Nanobody recognition of an acidic surface on a DUF2750 protein

The target, a DUF2750 domain-containing protein from an unclassified Hymenobacter, presents a site in which glutamates and aspartates surround a small group of nonpolar side chains. Carboxylates are well solvated, and a binder that covers them must replace their water with suitable partners. The nonpolar groups among them pose a different problem, one of shape and close fit. The binder that has to meet both demands here is a nanobody (VHH).

Target sequence: MNTHKLQNILNLPAQERYGYFIRKAVDFEAVWLVKDKEGVVMLGDDSGSQCLPVWPEKAFAEQHITGDWESYLVEEMRLEDFLDWLEELQEERIHIAAFPKEDLQGVVVEAQEMKSHLLHELEQYE

Starting nanobody: QVQLQESGGGLVMTGGSLRLSCAVSGRSLSLYEFAWFRQAPGKEREFVSGMRWGGRRTYSADSVKDRFTISRDKTKNTVYLQMNSLKPEDTAVYYCAATSSFTEYDELEEDEMDYWGQGTQVTVSS

Co-folded model of the target and the binder:
């Protein structure tokens, strides 16, 4: 993906980035996460709840490997594993932050809601 | 930082059963993939049984797959290994191990594990 295409996608509104994430996660059968030495990195909200940030492609996750996150790693997770994990994340009340930008703004959804959207998109590829 | 502590080892007769426990502290077991390994005297440490992300899929080495079962209890933050129909060749130090990596393969390899317990001895007598 060249730099111009990457920036065009990053400039999409959050809801359109959510749609892009769902389509690409299904198309590539994978999602991308950021982790440190203790495991996946979570975002906090102002109520103290945790959100798991996810990206549709490596390049978008790598945009965040700067500053305080400079030592973190980007890692791919298979969609099959992610779908199973979403059930557990829902039980733990961990929300999903889909395709956040540099300012970490993006759509935040419940894990079960994202699972439903991913499964619905998978049906389109029959 | 996550820490793992095994317990439940001991002396058991051939044909007997034993359940090992791996207490997980520091972080939720939901944030890791877990496996049991074992090391018999004079041999290399080998994979025994593992659990995929989400806890729904498990797999075991061929030598134990009909006799050993990995499981977990999220409320106690504990992983278990149920060992049935024990044989003298099952005599070993058993290790609980965890990884935050998103592995693609069913069997986890020793070098993929990030965290290890100190081990618990299982001795199967004739």
């Amino acid at each position: 993906m060249n730099t111009h295409k990457l920036q065009n996608i990053l400039n999409l509104p959050a809801q359109e980035r959510y749609g892009y994430f769902i389509r690409k996660a299904v198309d590539f059968e994978a999602v991308w996460l950021v982790k440190d030495k203790e495991g996946v990195v979570m975002l906090g909200d102002d109520s103290g709840s945790q959100c798991l940030p996810v990206w549709p492609e490596k390049a978008f996750a790598e945009q965040h490997i700067t500053g305080d996150w400079e030592s973190y790693l980007v890692e791919e997770m298979r969609l099959e594993d992610f779908l199973d994990w979403l059930e557990e994340l829902q039980e733990e009340r961990i929300h999903i932050a889909a395709f956040p930008k540099e300012d970490l703004q993006g759509v935040v959804v419940e894990a079960q809601e994202m699972k439903s959207h991913l499964l619905h998109e998978l049906e389109q590829y029959e | 930082q996550v820490q793992l502590q095994e317990s439940g080892g001991g002396l058991v007769m051939t044909g007997g059963s034993l359940r090992l426990s791996c207490a997980v502290s520091g972080r939720s077991l939901s944030l890791y993939e877990f496996a049991w390994f074992r090391q018999a005297p004079g041999k290399e440490r080998e994979f025994v049984s593992g659990m995929r992300w989400g806890g729904r899929r498990t797999y075991s080495a061929d030598s134990v797959k009909d006799r050993f079962t990995i499981s977990r209890d999220k409320t106690k933050n504990t992983v278990y290994l149920q060992m049935n129909s024990l044989k003298p060749e099952d005599t070993a130090v058993y290790y609980c191990a965890a990884t935050s990596s998103f592995t693609e393969y069913d069997e986890l390899e020793e070098d993929e594990m990030d965290y290890w317990g100190q081990g618990t001895q299982v001795t199967v007598s004739s």

Residues are numbered sequentially along each chain, without an antibody numbering scheme. All structures and binding outcomes described here are computed predictions, and none has been measured. Each round mutates the best design so far, called the reference, and is judged against it.

1. The first mutation is F102->Y in CDR3. The binder's phenylalanine lies against target L33, V40, E75, E76 and M77, and its backbone hydrogen-bonds to E75. The calculation strongly disfavors the change, and the starting design remains the reference. No reliable bound structure emerges, so the new contacts are unknown. A plausible reason is that the added hydroxyl needs a polar partner, which the nonpolar side chains around the ring cannot supply.

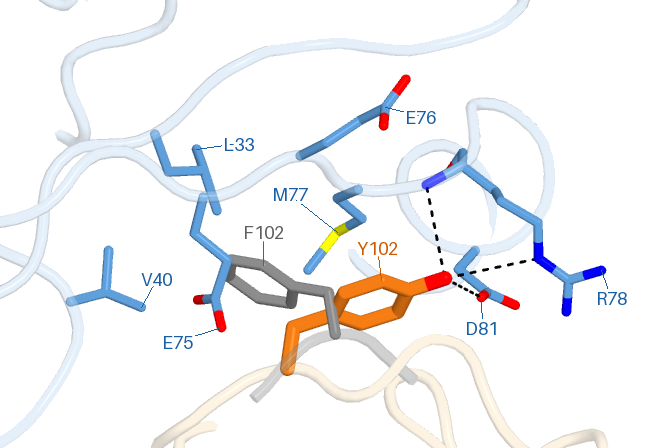
Binder mutation F102->Y near target L33, V40, E75 and M77, with the old side chain in gray, the new one in orange and target residues in blue. The close-ups each come from a single predicted structure, whose polar contacts are dashed; the description keeps to bonds found in a majority of the models.

2. Two binder mutations enter together, Y32->W in CDR1 and S100->Y in CDR3. Y32 hydrogen-bonds to the backbone of target E38, and S100 to target K35. Computed binding goes down sharply, and neither mutation is kept. The model cannot place this variant with confidence. Both replacements add bulk and alter the polar groups on offer, so crowding near the target's K37–V40 loop is possible, but the loss cannot be assigned to either one.

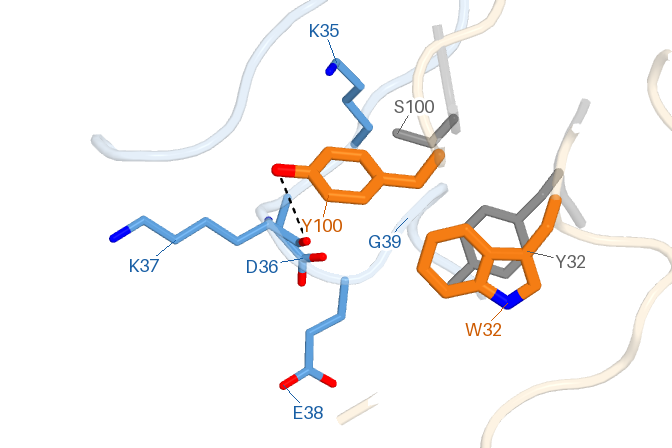
Binder mutations Y32->W and S100->Y beside target residues K35 to G39.

3. In CDR2, R56->K exchanges one cation for another. The arginine rests on target D84 and forms a salt bridge with E87. The lysine is favored by the calculation, and this design becomes the reference. It preserves both interactions, although it also comes near the like charge of target K115. The contacts do not explain the gain. They do suggest that a flexible, positively charged side chain is enough here, without arginine's guanidinium group.

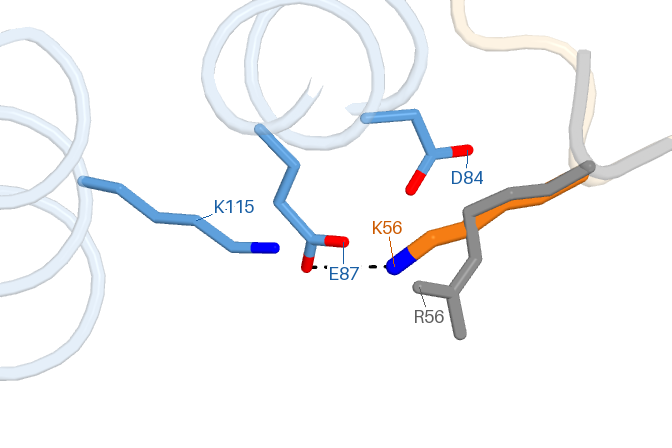
Binder mutation R56->K with target D84, E87 and K115.

4. This round combines R52->L and R57->K, both in CDR2. Binder R52 pairs with target D81, while R57 lies along E80 and makes salt bridges with E80, D81 and D84. Both arginines are also close to the positive charge of target R78. The pair of mutations is heavily disfavored in the calculation and is discarded. With no dependable model of the complex, the cause can only be inferred. Leucine removes a charge, and lysine is less able than arginine to span several carboxylates, so either or both could leave this acidic cluster poorly compensated.

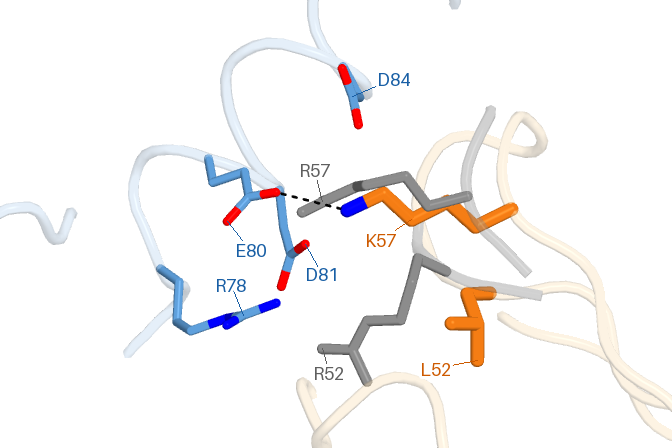
Binder mutations R52->L and R57->K with target R78, E80, D81 and D84.

5. Next come L31->I in CDR1 and S100->G in CDR3. In the current reference, binder L31 only grazes target V40 and M42, and S100 has marginal contact with K35, G39 and E75. Computed binding falls steeply, so the reference stands. The variant has no well-defined binding mode, and such light original contacts do not account for so large a loss. Isoleucine branches next to the backbone and glycine loosens it, so a change in loop shape is conceivable, though the two effects cannot be separated.

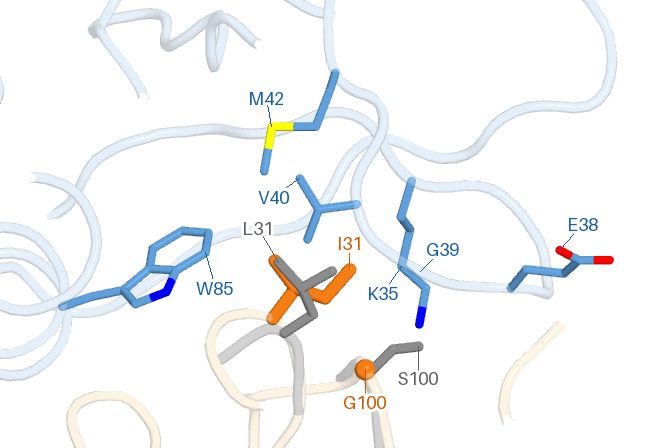
Binder mutations L31->I and S100->G near target K35, G39, V40 and M42.

6. G54->H adds a side chain to CDR2 where the glycine just brushes target D84, W85 and E88. The calculation disfavors it by a wide margin, and the glycine stays. The histidine does settle against target D81, D84 and W85. Elsewhere, binder W53 reaches D81 and R27 gains a hydrogen bond to the V40 backbone, but binder S30 loses both its hydrogen bond and its packing with E88. The ring probably makes room for itself by shifting the binder on the target helix, which would explain why added contact brings no predicted benefit.

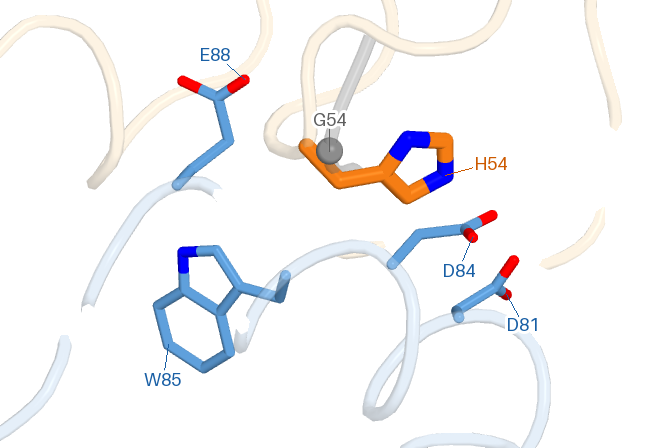
Binder mutation G54->H with target D81, D84, W85 and E88.

7. R57->Y places a neutral aromatic residue at the CDR2 position that bridges target E80, D81 and D84. Computed binding drops a long way, and the mutation is not retained. The prediction offers no trustworthy arrangement of the two proteins. Tyrosine can donate a hydrogen bond but cannot balance a cluster of negative charges, which is the likely difficulty. Because R52 is intact this time, the result shows that replacing R57 alone can disrupt the modelled interface.

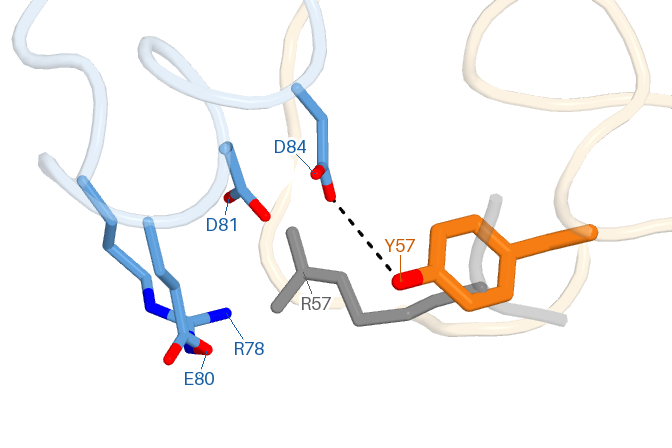
Binder mutation R57->Y with target R78, E80, D81 and D84.

8. L31->F enlarges the CDR1 leucine that sits at the edge of contact with target V40 and M42. Computed binding goes up, and F31 joins K56 in the new reference. The phenyl ring packs against target M42 and I94, while binder S30 gives up its hydrogen bond to E88 and binder K74 no longer leans on that glutamate. The ring seems to reach a nonpolar surface that leucine leaves largely uncovered, and burying it apparently outweighs the contacts lost.

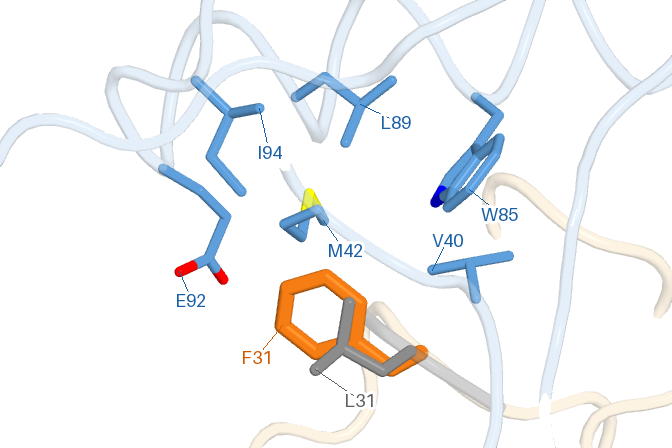
Binder mutation L31->F among target V40, M42, W85 and I94.

9. F102->Y is now made in the design carrying F31 and K56, where the CDR3 phenylalanine still contacts target L33, V40, E75, E76 and M77. The tyrosine is disfavored by the calculation and is set aside. It hydrogen-bonds to target R78, D81 and the R78 backbone, and its own backbone bonds to E75, but the ring no longer packs against L33 or V40. Binder F31 and S100 gain contacts with target E92 and E38, respectively, while R27 loses its bond to the E38 backbone. The hydroxyl appears to draw the ring toward polar partners, trading nonpolar burial for bonds that water could also provide.

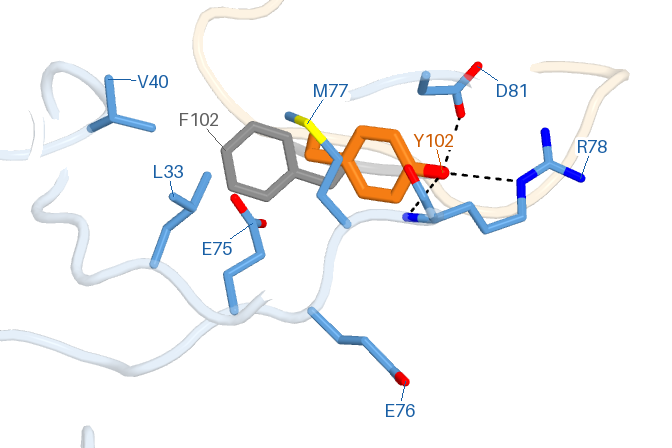
Binder mutation F102->Y with target L33, V40, M77, R78 and D81.

10. R57->N puts a short, neutral amide in place of the CDR2 arginine that pairs with target E80, D81 and D84. Computed binding goes down, leaving the reference unchanged. Asparagine makes a hydrogen bond to E80, and the salt bridges disappear. The repulsion from target R78 disappears too, but that relief is evidently insufficient. Taken with round 7, this suggests that the position needs positive charge and reach as well as hydrogen bonding.

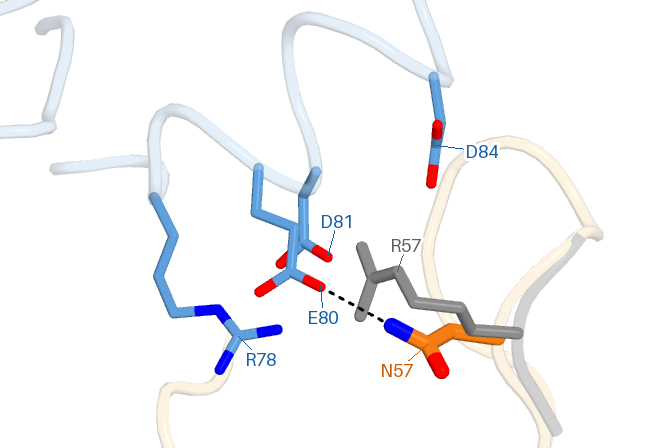
Binder mutation R57->N with target R78, E80, D81 and D84.

11. S30->T adds a methyl group in CDR1. The serine hydrogen-bonds to target W85 through its backbone, also bonds to E92, and lies against E88 and E92. Computed binding is essentially unchanged, and serine is retained. Threonine keeps both hydrogen bonds and the packing on E92, losing only the packing on E88. The backbone and hydroxyl that the two residues share probably do most of the work.

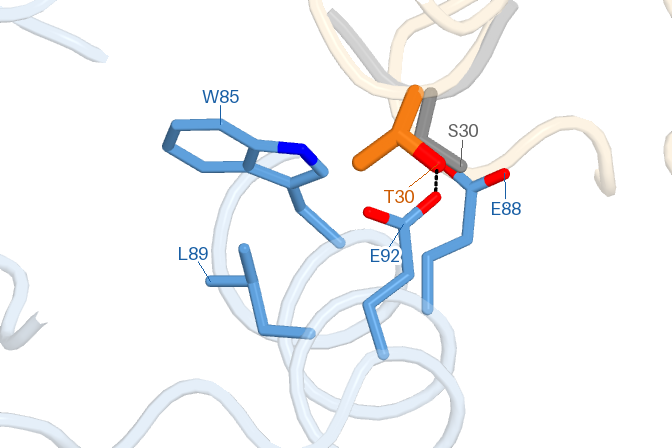
Binder mutation S30->T with target W85, E88, L89 and E92.

12. Two CDR3 side chains are trimmed by S100->G and E104->S. Binder S100 hydrogen-bonds to target K35, and the backbone of E104 to target R78. The calculation favors the combination, which becomes the reference. G100 and S104 make only faint contact with K35 and R78, respectively. In CDR1, however, R27 and Y32 gain hydrogen bonds to the backbones of target V40 and E38, and F31 now packs on V40. Binder S30, S101 and F102 lose contacts with target E88, K35 and E76, respectively. Removing a carboxylate near an acidic surface may help, as may a closer fit to the target loop, but neither mutation is tested alone. S100->G also appears in the disfavored pair of round 5, so glycine there does not guarantee a gain.

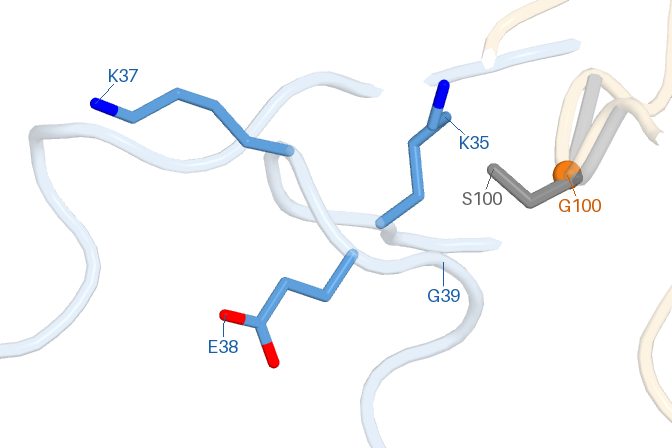
Binder mutation S100->G beside target K35, K37, E38 and G39.

13. S104->A removes the hydroxyl from a CDR3 serine that scarcely reaches target R78. Computed binding stays about level, and the reference keeps S104. Alanine has no persistent contact with the target, while binder K74, in the framework, gains a salt bridge with target E92. The serine hydroxyl therefore seems dispensable, and either small neutral residue serves.

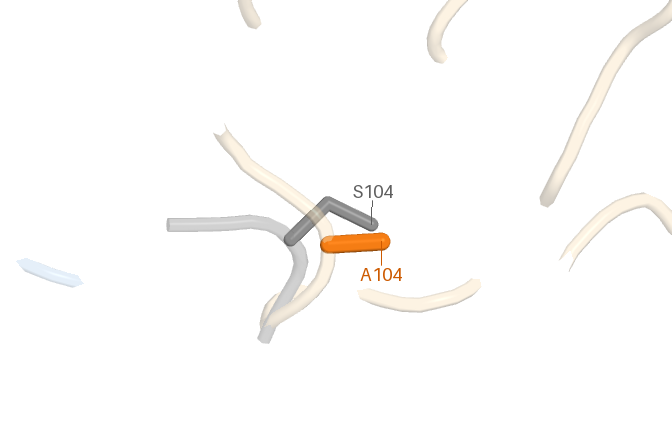
Binder mutation S104->A, with no target residue near enough to be drawn.

14. F102->Y is introduced into the remodelled CDR3. Here the phenylalanine nestles among target L33, K35, V40, E75, M77 and W85, with a backbone hydrogen bond to E75. The calculation disfavors the tyrosine strongly, and F102 remains. As in round 9, the new residue hydrogen-bonds to target R78 and D81, and it now packs against E76, M77 and D81, away from L33, V40 and W85. Binder G100 gains a backbone hydrogen bond with target V40, but the CDR1 contacts acquired in round 12 are lost. The same direction of effect in three backgrounds supports the inference that this pocket suits a ring with no polar tip.

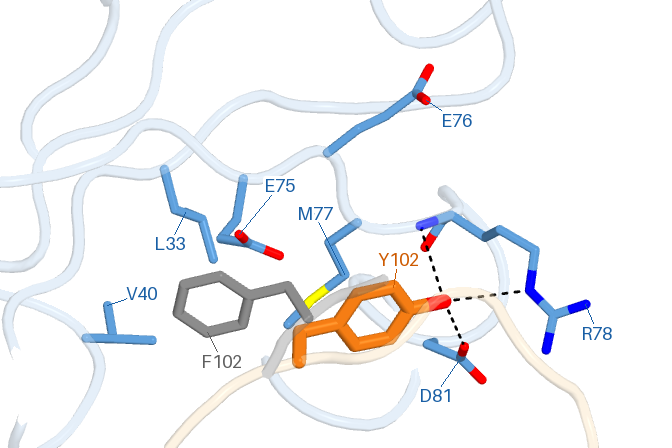
Binder mutation F102->Y with target L33, V40, E76, M77, R78 and D81.

15. W53->P replaces the CDR2 tryptophan that covers target M77 and W85. Computed binding goes down, and the mutation is dropped. Proline still touches both residues and adds D81, and binder S30 and S101 recover contacts with target E88 and K35. However, R27, F31 and Y32 lose their round 12 contacts with target V40 and E38. The smaller ring probably covers the nonpolar patch less fully, and its constrained backbone may alter how the binder sits.

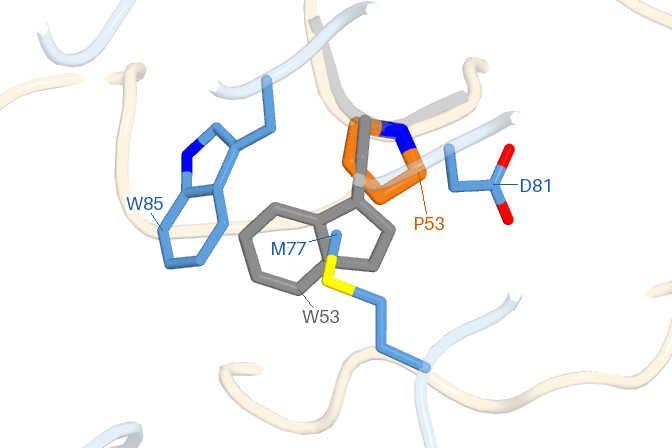
Binder mutation W53->P with target M77, D81 and W85.

16. G54->F is made at the CDR2 glycine, whose backbone now hydrogen-bonds to target E88. Computed binding decreases greatly, and the reference is kept. No credible complex is obtained. Since both histidine and phenylalanine are disfavored here, the loop likely lies too close to the helix to accept a ring, or needs a backbone conformation that comes easily to glycine.

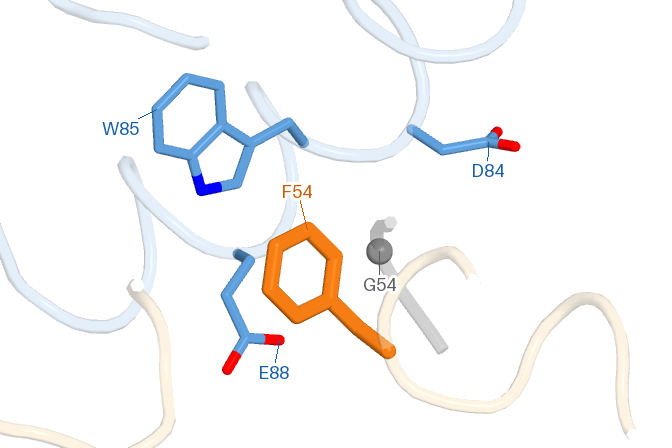
Binder mutation G54->F with target D84, W85 and E88.

The best design is that of round 12, carrying L31->F, R56->K, S100->G and E104->S. The calculation favors it over the starting nanobody by a large margin and models its interface with confidence.

Final nanobody: QVQLQESGGGLVMTGGSLRLSCAVSGRSLSFYEFAWFRQAPGKEREFVSGMRWGGKRTYSADSVKDRFTISRDKTKNTVYLQMNSLKPEDTAVYYCAATGSFTSYDELEEDEMDYWGQGTQVTVSS

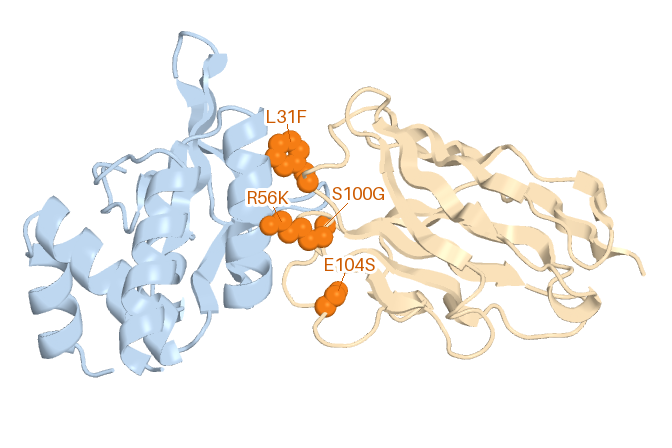
The final complex, with the target in pale blue, the binder in pale orange and the side chains that differ from the start as orange spheres.

For this target, the predictions favor a binder that covers the nonpolar center with aromatic rings. Binder F102 occupies the pocket lined by target L33, V40, M77 and W85, F31 covers V40, M42 and I94, and W53 lies over M77 and W85. Around them, the acidic helix calls for cations. Binder R57 engages target E80, D81 and D84, K56 pairs with E87, and framework R72 and K74, which are never varied, meet E88 and E91. A small hydroxyl residue at binder position 30 bonds to target W85 and E92, while binder R27 and Y32 hold the backbone of the target loop at E38. Serine and alanine do equally well at position 104, and glycine at 100 is favored in combination with S104.

The changes to avoid, according to the calculation, are a hydroxyl on the ring at binder position 102, a neutral residue at 57, proline at 53 and a bulky side chain at 54. New contacts at these positions repeatedly fail to raise computed binding when they come at the expense of existing packing, hydrogen bonds or charge pairing.